# Mutating a nanobody against the TNase-like domain of human SND1

The target was the TNase-like domain of human staphylococcal nuclease domain-containing protein 1 (SND1).

Target sequence: TVQRGIIKMVLSGCAIIVRGQPRGGPPPERQINLSNIRAGNLARRAAATQPDAKDTPDEPWAFPAREFLRKKLIGKEVCFTIENKTPQGREYGMIYLGKDTNGENIAESLVAEGLATRREGMRANNPEQNRLSECEEQAKAAKKGMWSE

Starting nanobody, numbered sequentially: EVQLVESGGGLVQPGGSLTLSCAASGFTFYIYLMAWYRQAPGKKRELVAGINLVGGTNYADSVKGRFTISRDNAKNSVYLQMNSLRAEDTAVYYCAADRNDSNPDSDDFDYWGQGTLVTVSS

Co-folded model of the target and the binder:
């Protein structure tokens, strides 16, 4: 089911908060994690209960990916779909600029800029994976983002 | 350092109620998915309830209608209200946190507390 909303916040290169339409109260908010891609993790602190753990810094390109999305999306109208919900409550889906799914696909834009990679292990005949693969090859050829080095 | 400290466990009679608390520190609490898990002796740890950063909740079927998860971002705390307790609810209860902004290869959580024991018996 395709839903509409306004981008409220970008948490990372793959996690976005969308504000939906009000239904008799404050507009509902929803976190969407982008399907089918990997973006770098932002920094994590070590847990006190894990004595061998160490703080981890931002992974390469993680902050640029978040900033790319923030600058592109904040306050914009989008539509989105939810493709998977995990038992822990994580929602994965697709986000498109504009009012329908013919608009710019945000995951594809990230991959095209070399700011995320497609996830391995997805079926090769999936049209969404084929488009992501094309975006990734174009990013490599153009030496975008992570491919510039 | 990140810490998750559970409290509120104890001995309670069947049909009774108990409130668990988890105090969090060392990380930006309000952007984390928070959850309660439990582990009974001889069993695998299981999800009990979760609450995401925008207040959406989810529950295991075995506790729906009896347990309520909530969070207080001003106090960096998450709570589990447990009502109509049954012997089957006896377990060590763990608070867990995950920065739900990554692409994990697994559904595991970033941070775990040490647990608080809940015993439901006559």
């Amino acid at each position: 089911t395709v839903q509409r909303g306004i981008i409220k916040m970008v948490l990372s290169g793959c996690a976005i908060i969308v504000r939906g339409q009000p239904r008799g109260g404050p507009p509902p908010e929803r976190q969407i994690n982008l399907s089918n891609i990997r973006a770098g993790n932002l920094a994590r602190r070590a847990a006190a209960t894990q004595p061998d753990a160490k703080d981890t810094p931002d992974e390469p390109w993680a902050f640029p990916a978040r900033e790319f999305l923030r600058k592109k999306l904040i306050g914009k109208e989008v539509c989105f779909t939810i493709e998977n919900k995990t038992p822990q409550g994580r929602e994965y889906g697709m986000i498109y600029l504009g009012k329908d799914t013919n608009g710019e696909n945000i995951a594809e834009s990230l991959v095209a800029e070399g700011l995320a990679t497609r996830r391995e292990g997805m079926r090769a005949n999936n049209p969404e994976q084929n488009r992501l693969s094309e975006c990734e090859e174009q990013a490599k050829a153009a030496k975008k983002g992570m491919w510039s080095e | 350092e990140v810490q998750l400290v559970e409290s509120g466990g104890g001995l309670v009679q069947p049909g009774g109620s108990l409130t668990l608390s988890c105090a969090a520190s060392g990380f930006t609490f309000y952007i984390y998915l928070m959850a309660w898990y439990r582990q009974a002796p001889g069993k695998k740890r299981e999800l009990v309830a979760g609450i995401n950063l925008v207040g959406g909740t989810n529950y295991a079927d075995s506790v729906k209608g009896r347990f309520t998860i909530s969070r207080d971002n001003a106090k960096n705390s998450v709570y589990l209200q447990m009502n109509s307790l049954r012997a089957e609810d006896t377990a060590v209860y763990y608070c867990a946190a995950d920065r739900n902004d990554s692409n994990p290869d697994s559904d595991d959580f970033d941070y775990w507390g040490q647990g608080t024991l809940v015993t439901v018996s006559s």

All structures and outcomes described here were computed, and none was measured.

## Asparagine 58 to glycine and aspartate 108 to glutamate

In the starting binder, CDR2 residue Asn58 hydrogen-bonded to the backbone of target Pro87, while Asp108 in CDR3 grazed target Arg90. Predicted binding was stronger with the two mutations, and this mutant became the incumbent.

Neither new residue made substantial contact, but binder Asn52 and Thr57 gained hydrogen bonds to target Gly89 and Lys85. Glycine may have let CDR2 settle against this stretch, although the mutations were not tested separately.

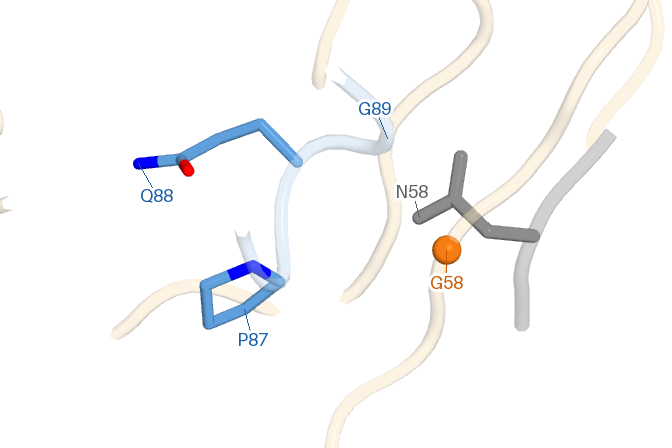
Asparagine 58 to glycine beside target Pro87, Gln88 and Gly89, with the old side chain gray, the new residue orange and target residues blue. Each close-up shows one of several predicted models, with close polar atoms joined by dashes; the description keeps to bonds found in a majority of the models.

## Arginine 99 to glutamine

Arg99, in the binder's CDR3, lay against target Leu42 and hydrogen-bonded to the backbone of target Leu11. Computed binding went down with glutamine, so the incumbent stayed. Gln99 bonded to the backbone of target Ala43 instead, suggesting that in this version of the loop the shorter side chain could not replace arginine's contacts.

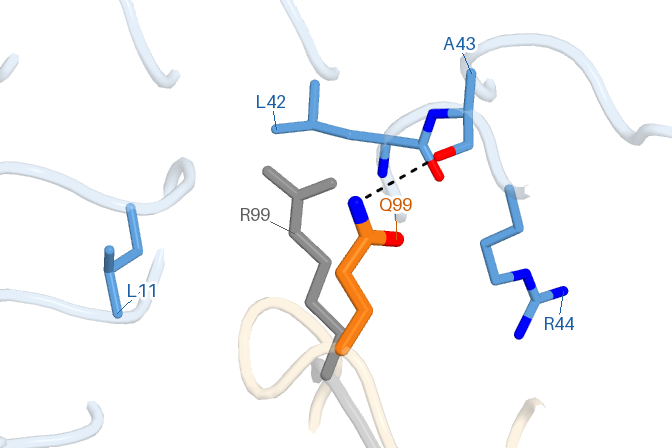
Arginine 99 to glutamine, with target Leu11, Leu42, Ala43 and Arg44.

## Leucine 33 to isoleucine, arginine 99 to glutamine, asparagine 103 to proline and serine 106 to proline

CDR1 residue Leu33 rested on target Gln88 and Arg90. In CDR3, Arg99 held target Leu11 and Leu42, Asn103 skimmed target Tyr92 and Arg119, and Ser106 brushed target Gln88. The combination was predicted to be damaging and was discarded.

Both prolines made packing contacts and backbone hydrogen bonds, but Ile33 kept only target Arg90, and binder Leu53 left target Leu11. Two prolines may have overconstrained CDR3, though the contacts did not establish a cause.

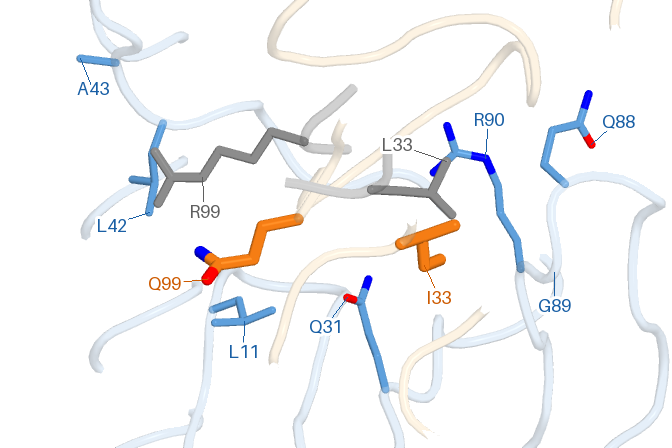
Arginine 99 to glutamine and leucine 33 to isoleucine, with target Leu11, Gln31, Leu42, Gln88 and Arg90.

## Leucine 33 to isoleucine, arginine 99 to glutamine, proline 104 to arginine and serine 106 to proline

Binder Leu33, Arg99 and Ser106 began with the contacts just described, and Pro104 in CDR3 sat against target Tyr92 and Arg119. Predicted affinity was higher, and all four mutations were carried forward.

Gln99 now met target Arg44, Pro106 engaged target Thr86 and Arg90, and binder Asn100 and Asp101 gained hydrogen bonds to target Asn33 and Leu42. Arg104 lay near the like charge of target Arg44. This mutant differed from the preceding one only at positions 103 and 104, so keeping Asn103 or removing Pro104 probably allowed a better loop conformation.

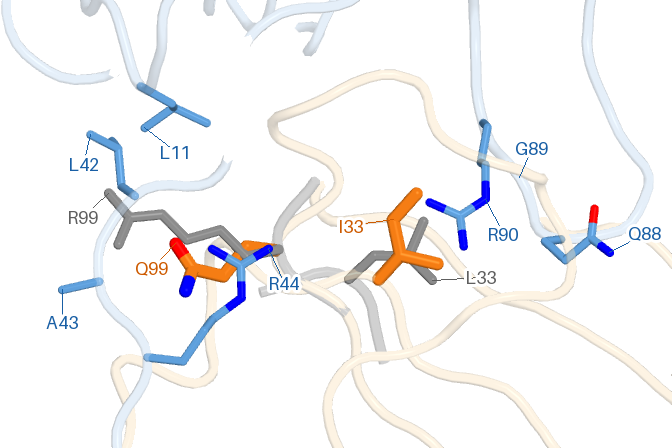
Arginine 99 to glutamine and leucine 33 to isoleucine, with target Leu11, Leu42, Arg44, Gln88 and Arg90.

## Aspartate 98 and glutamine 99 to tryptophan, serine 102 to methionine and asparagine 103 to phenylalanine

Within CDR3, Asp98 formed a salt bridge with target Arg90, and Gln99 touched target Arg44. Ser102 hydrogen-bonded to target Ala39 and Asn41, and Asn103 to target Asn33, Leu34 and Ile37. Predicted binding was far weaker, and the incumbent stood.

The mutant could not be placed reliably on the target. Exchanging a polar network for bulky hydrophobic groups was the likely cause, but no single mutation could be blamed.

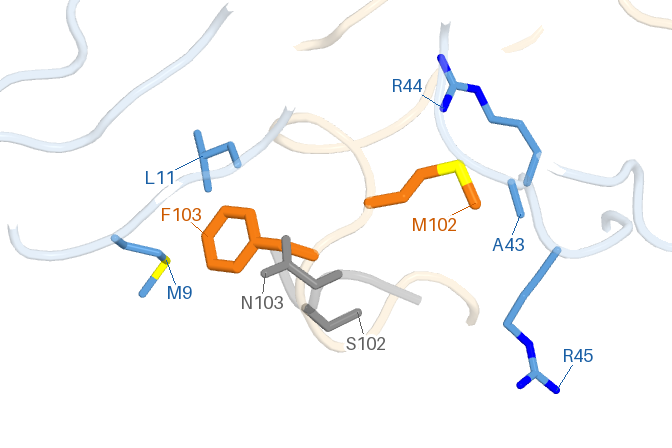
Asparagine 103 to phenylalanine and serine 102 to methionine near target Met9, Leu11 and Arg44, with the old binder laid onto the new pose.

## Isoleucine 33 to glutamine, leucine 53 to serine, serine 102 to tryptophan and phenylalanine 109 to glutamine

These mutations spanned all three CDRs. Ile33 contacted target Arg90, Leu53 covered target Ile17 and Gln31, Ser102 bonded to target Ala39 and Asn41, and Phe109 lay on target Gln88 and Arg90. Computed binding went down sharply, and none was kept.

Gln33 and Ser53 formed hydrogen bonds, Trp102 occupied a different patch around target Tyr92 and Met122, and Gln109 scarcely reached the target. The new contacts apparently could not repay the loss of hydrophobic packing and of the serine's bonds.

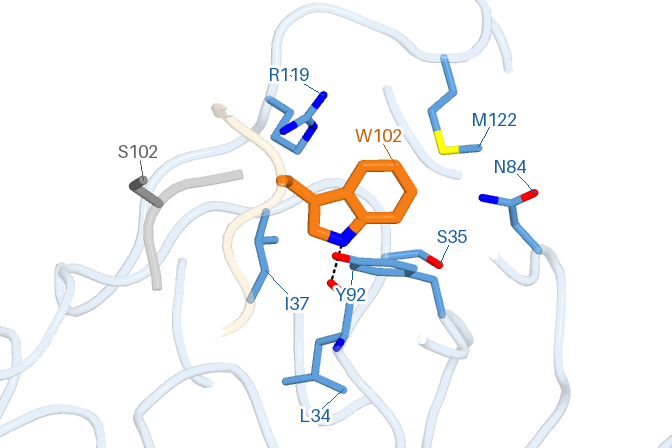
Serine 102 to tryptophan near target Leu34, Tyr92, Arg119 and Met122, with the old binder superposed on the new pose.

## Glycine 56 to tyrosine

Gly56 in CDR2 had no persistent contact with the target. Tyrosine reduced predicted binding and was not retained. Its ring lay on target Lys85 and Gly89, but binder Val2 lost its backbone hydrogen bonds to target Ala46 and Ala48. Bulk at one edge of the interface may have loosened another.

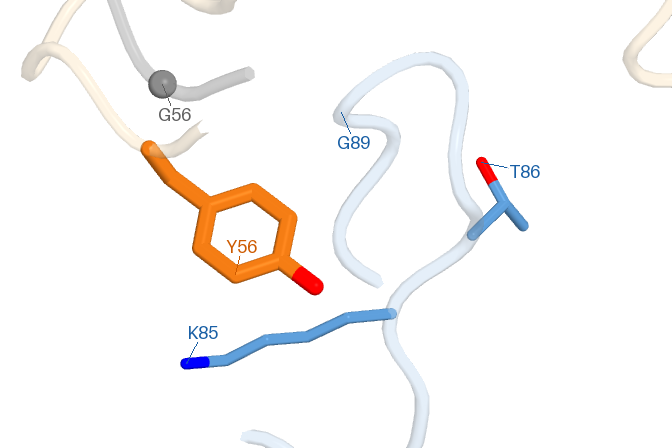
Glycine 56 to tyrosine, with target Lys85, Thr86 and Gly89.

## Aspartate 101 to arginine and proline 106 to glutamine

In CDR3, Asp101 made a salt bridge with target Arg44 and hydrogen bonds to target Ser12 and Leu42, while Pro106 contacted target Thr86 and Arg90. Predicted affinity was much lower, leaving the incumbent in place.

Gln106 preserved the proline's contacts and added hydrogen bonds, whereas Arg101 put a positive charge beside target Arg44. Repulsion was a plausible cause, although lost proline rigidity could have contributed.

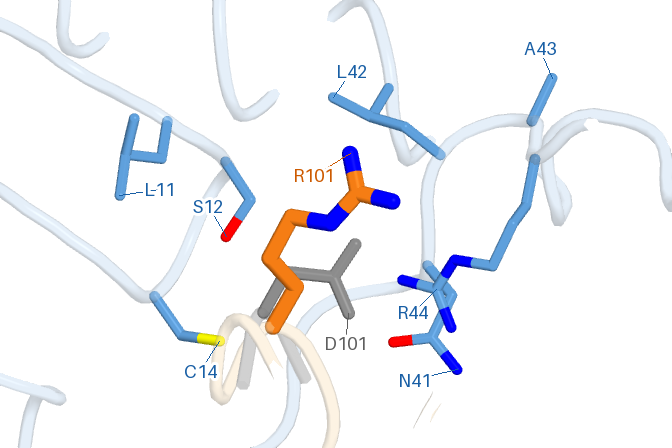
Aspartate 101 to arginine, with target Ser12, Leu42 and Arg44.

## Phenylalanine 29 to asparagine

CDR1 residue Phe29 made no lasting contact with the target. The mutation was predicted to be advantageous and entered the incumbent.

Asn29 only brushed target Leu42, but its neighbors Thr28, Tyr30 and Tyr32 gained contacts with target Arg45, Met9 and Leu11, respectively, even as binder Asn100 lost its bonds to target Asn33. Phenylalanine here usually points into the antibody core, so its removal may have freed CDR1 to approach the target.

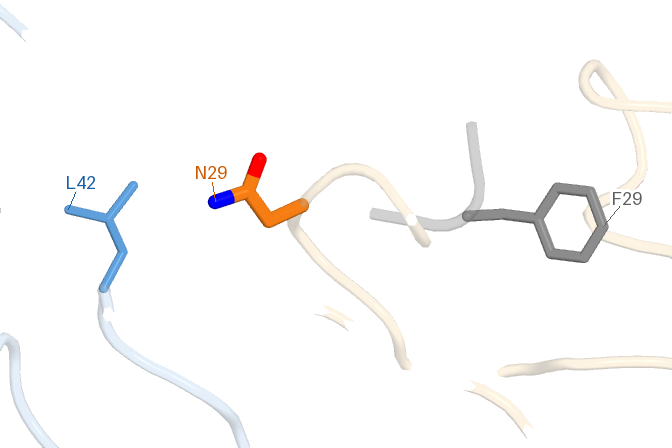
Phenylalanine 29 to asparagine near target Leu42, with the old binder laid onto the new pose.

## Glutamine 99 to threonine and asparagine 100 to tyrosine

CDR3 residues Gln99 and Asn100 rested against target Arg44 and Asn41, respectively. Predicted binding was slightly weaker, and the pair was dropped. Tyr100 contacted both target residues, but Thr99 largely withdrew and binder Tyr32 lost its bond to target Leu11, so gains and losses may have nearly cancelled.

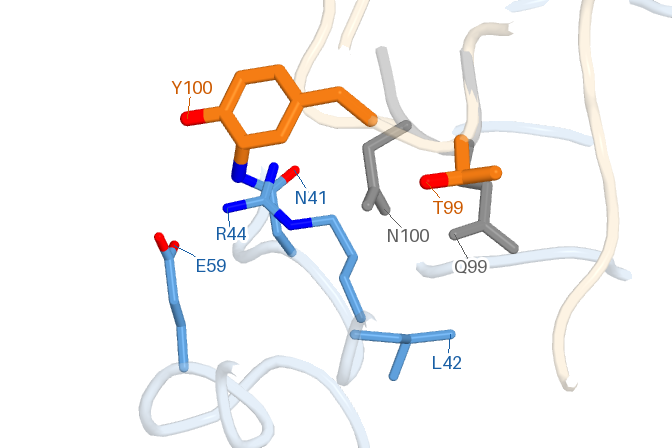
Asparagine 100 to tyrosine and glutamine 99 to threonine, with target Asn41, Leu42 and Arg44.

## Aspartate 110 to tryptophan

Asp110 in CDR3 made only glancing contact with target Arg44 in the incumbent. Tryptophan was predicted to be tolerated but was not adopted. It lay against target Arg44 and formed a backbone hydrogen bond to target Gln50, gains perhaps offset by the lost bond between binder Asn52 and target Gly89.

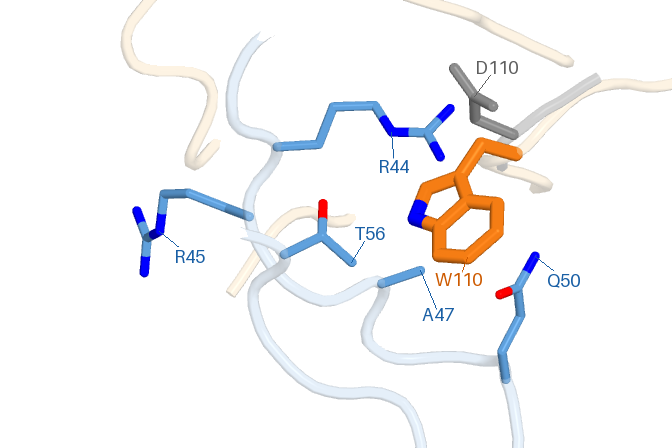
Aspartate 110 to tryptophan, with target Arg44, Ala47 and Gln50.

## Glycine 26 to tryptophan

The backbone of CDR1 residue Gly26 hydrogen-bonded to target Arg45. Predicted binding was essentially unchanged, and glycine stayed. Trp26 hardly met that arginine and binder Thr28 lost contact with it, but binder Val2 gained contact, possibly compensating.

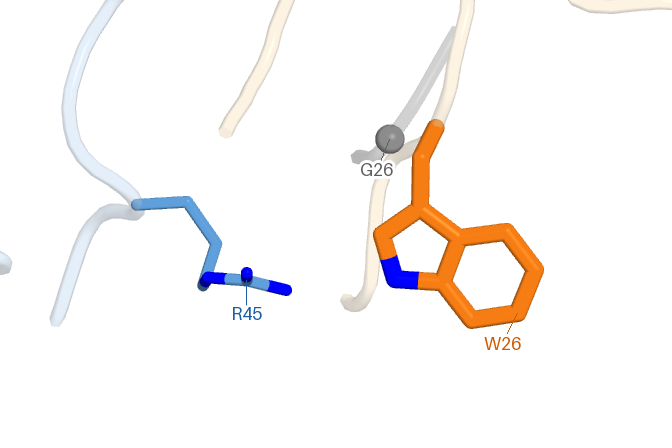
Glycine 26 to tryptophan beside target Arg45.

## Valine 54 and threonine 57 to histidine

In CDR2, Val54 nestled among target Ile17, Glu29, Arg30 and Gln31, and the backbone of Thr57 bonded to target Lys85. Computed binding went down, so both original residues remained.

The pose shifted: His54 kept only target Arg30 while adding a bond to target Glu91, and His57 lost the bond to target Lys85. Histidine may have been too large and polar for the valine's site, though neither mutation was isolated.

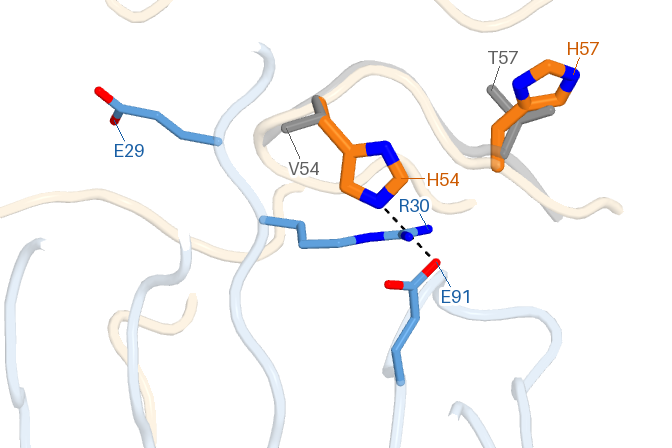
Valine 54 and threonine 57 to histidine near target Glu29, Arg30 and Glu91, with the old binder superposed on the new pose.

## Arginine 104 to aspartate

Arg104 in CDR3 now lay against target Arg119 despite their like charges. Reversing its charge left predicted affinity about the same, and arginine was retained. Asp104 formed a salt bridge with target Arg38, but binder Tyr32 and Asn52 lost hydrogen bonds. Positive charge at position 104 therefore seemed dispensable.

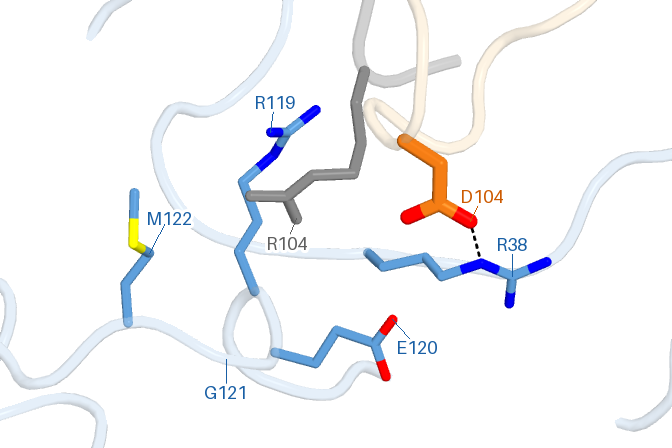
Arginine 104 to aspartate, with target Arg38, Arg119 and Met122.

## Glycine 50 to glutamine, valine 54 to asparagine, glutamine 99 to tyrosine and proline 106 to leucine

In CDR2, Gly50 skimmed target Pro87 and Gln88, and Val54 occupied its site beside target Ile17. In CDR3, Gln99 met target Arg44, and Pro106 met target Thr86 and Arg90. Predicted binding was greatly reduced, and the mutant was discarded. No dependable complex emerged, so contacts could not explain the loss.

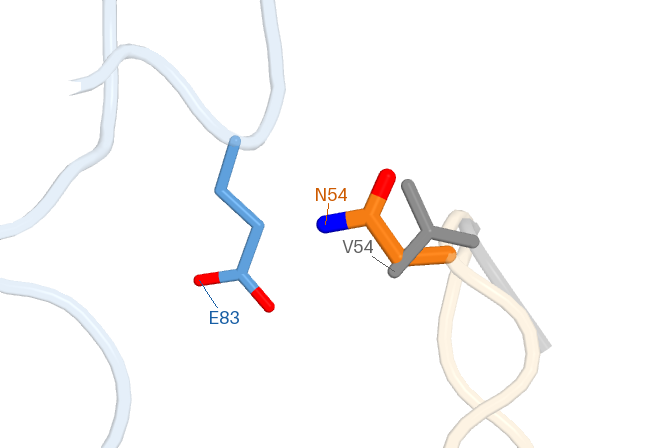
Valine 54 to asparagine near target Glu83, with the old binder laid onto the new pose.

## The final design and what the predictions favored

The best design was the incumbent established by phenylalanine 29 to asparagine. It differed from the start at Asn29, Ile33, Gly58, Gln99, Arg104, Pro106 and Glu108, and had a confidently modelled interface with far stronger predicted binding.

Final sequence: EVQLVESGGGLVQPGGSLTLSCAASGFTNYIYIMAWYRQAPGKKRELVAGINLVGGTGYADSVKGRFTISRDNAKNSVYLQMNSLRAEDTAVYYCAADQNDSNRDPDEFDYWGQGTLVTVSS

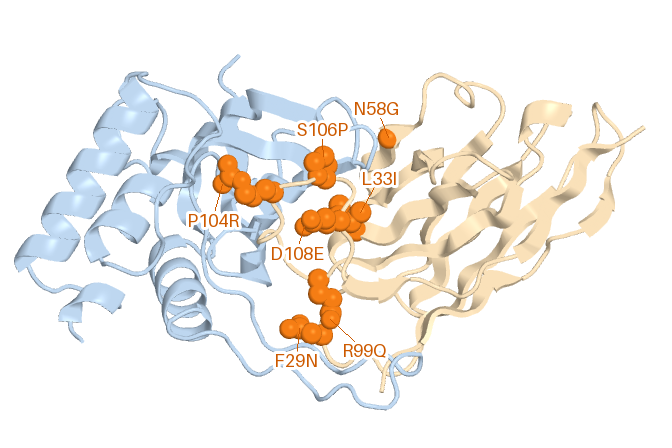
The final complex, with the target pale blue, the binder pale orange and side chains that differ from the start as orange spheres.

The predictions favored a broad interface. The backbone of binder Val2 paired with target Ala46 and Ala48, aromatic Tyr30 and Tyr32 covered the patch at target Met9 and Leu11, and aliphatic Leu53 and Val54 fitted around target Leu11, Ile17 and Gln31. The target segment from Lys85 to Arg90 was held by the CDR2 backbone, by nonpolar binder residues Ile33, Leu47, Pro106 and Phe109, and by a salt bridge from acidic Asp98. Modestly sized polar or acidic side chains at binder positions 99 to 103 suited the region around target Asn41 and Arg44, although Gln99 was favored only alongside other mutations.

Smaller residues at binder positions 29 and 58 accompanied predicted gains, apparently by helping their neighbors engage, while positions 26, 104 and 110 tolerated the substitutions tried. The predictions argued against tyrosine at position 56 and, from combined mutations only, against bulky hydrophobic residues across the polar stretch of CDR3, positive charge at 101, proline at 103, and polar replacements at 53, 54 and 109.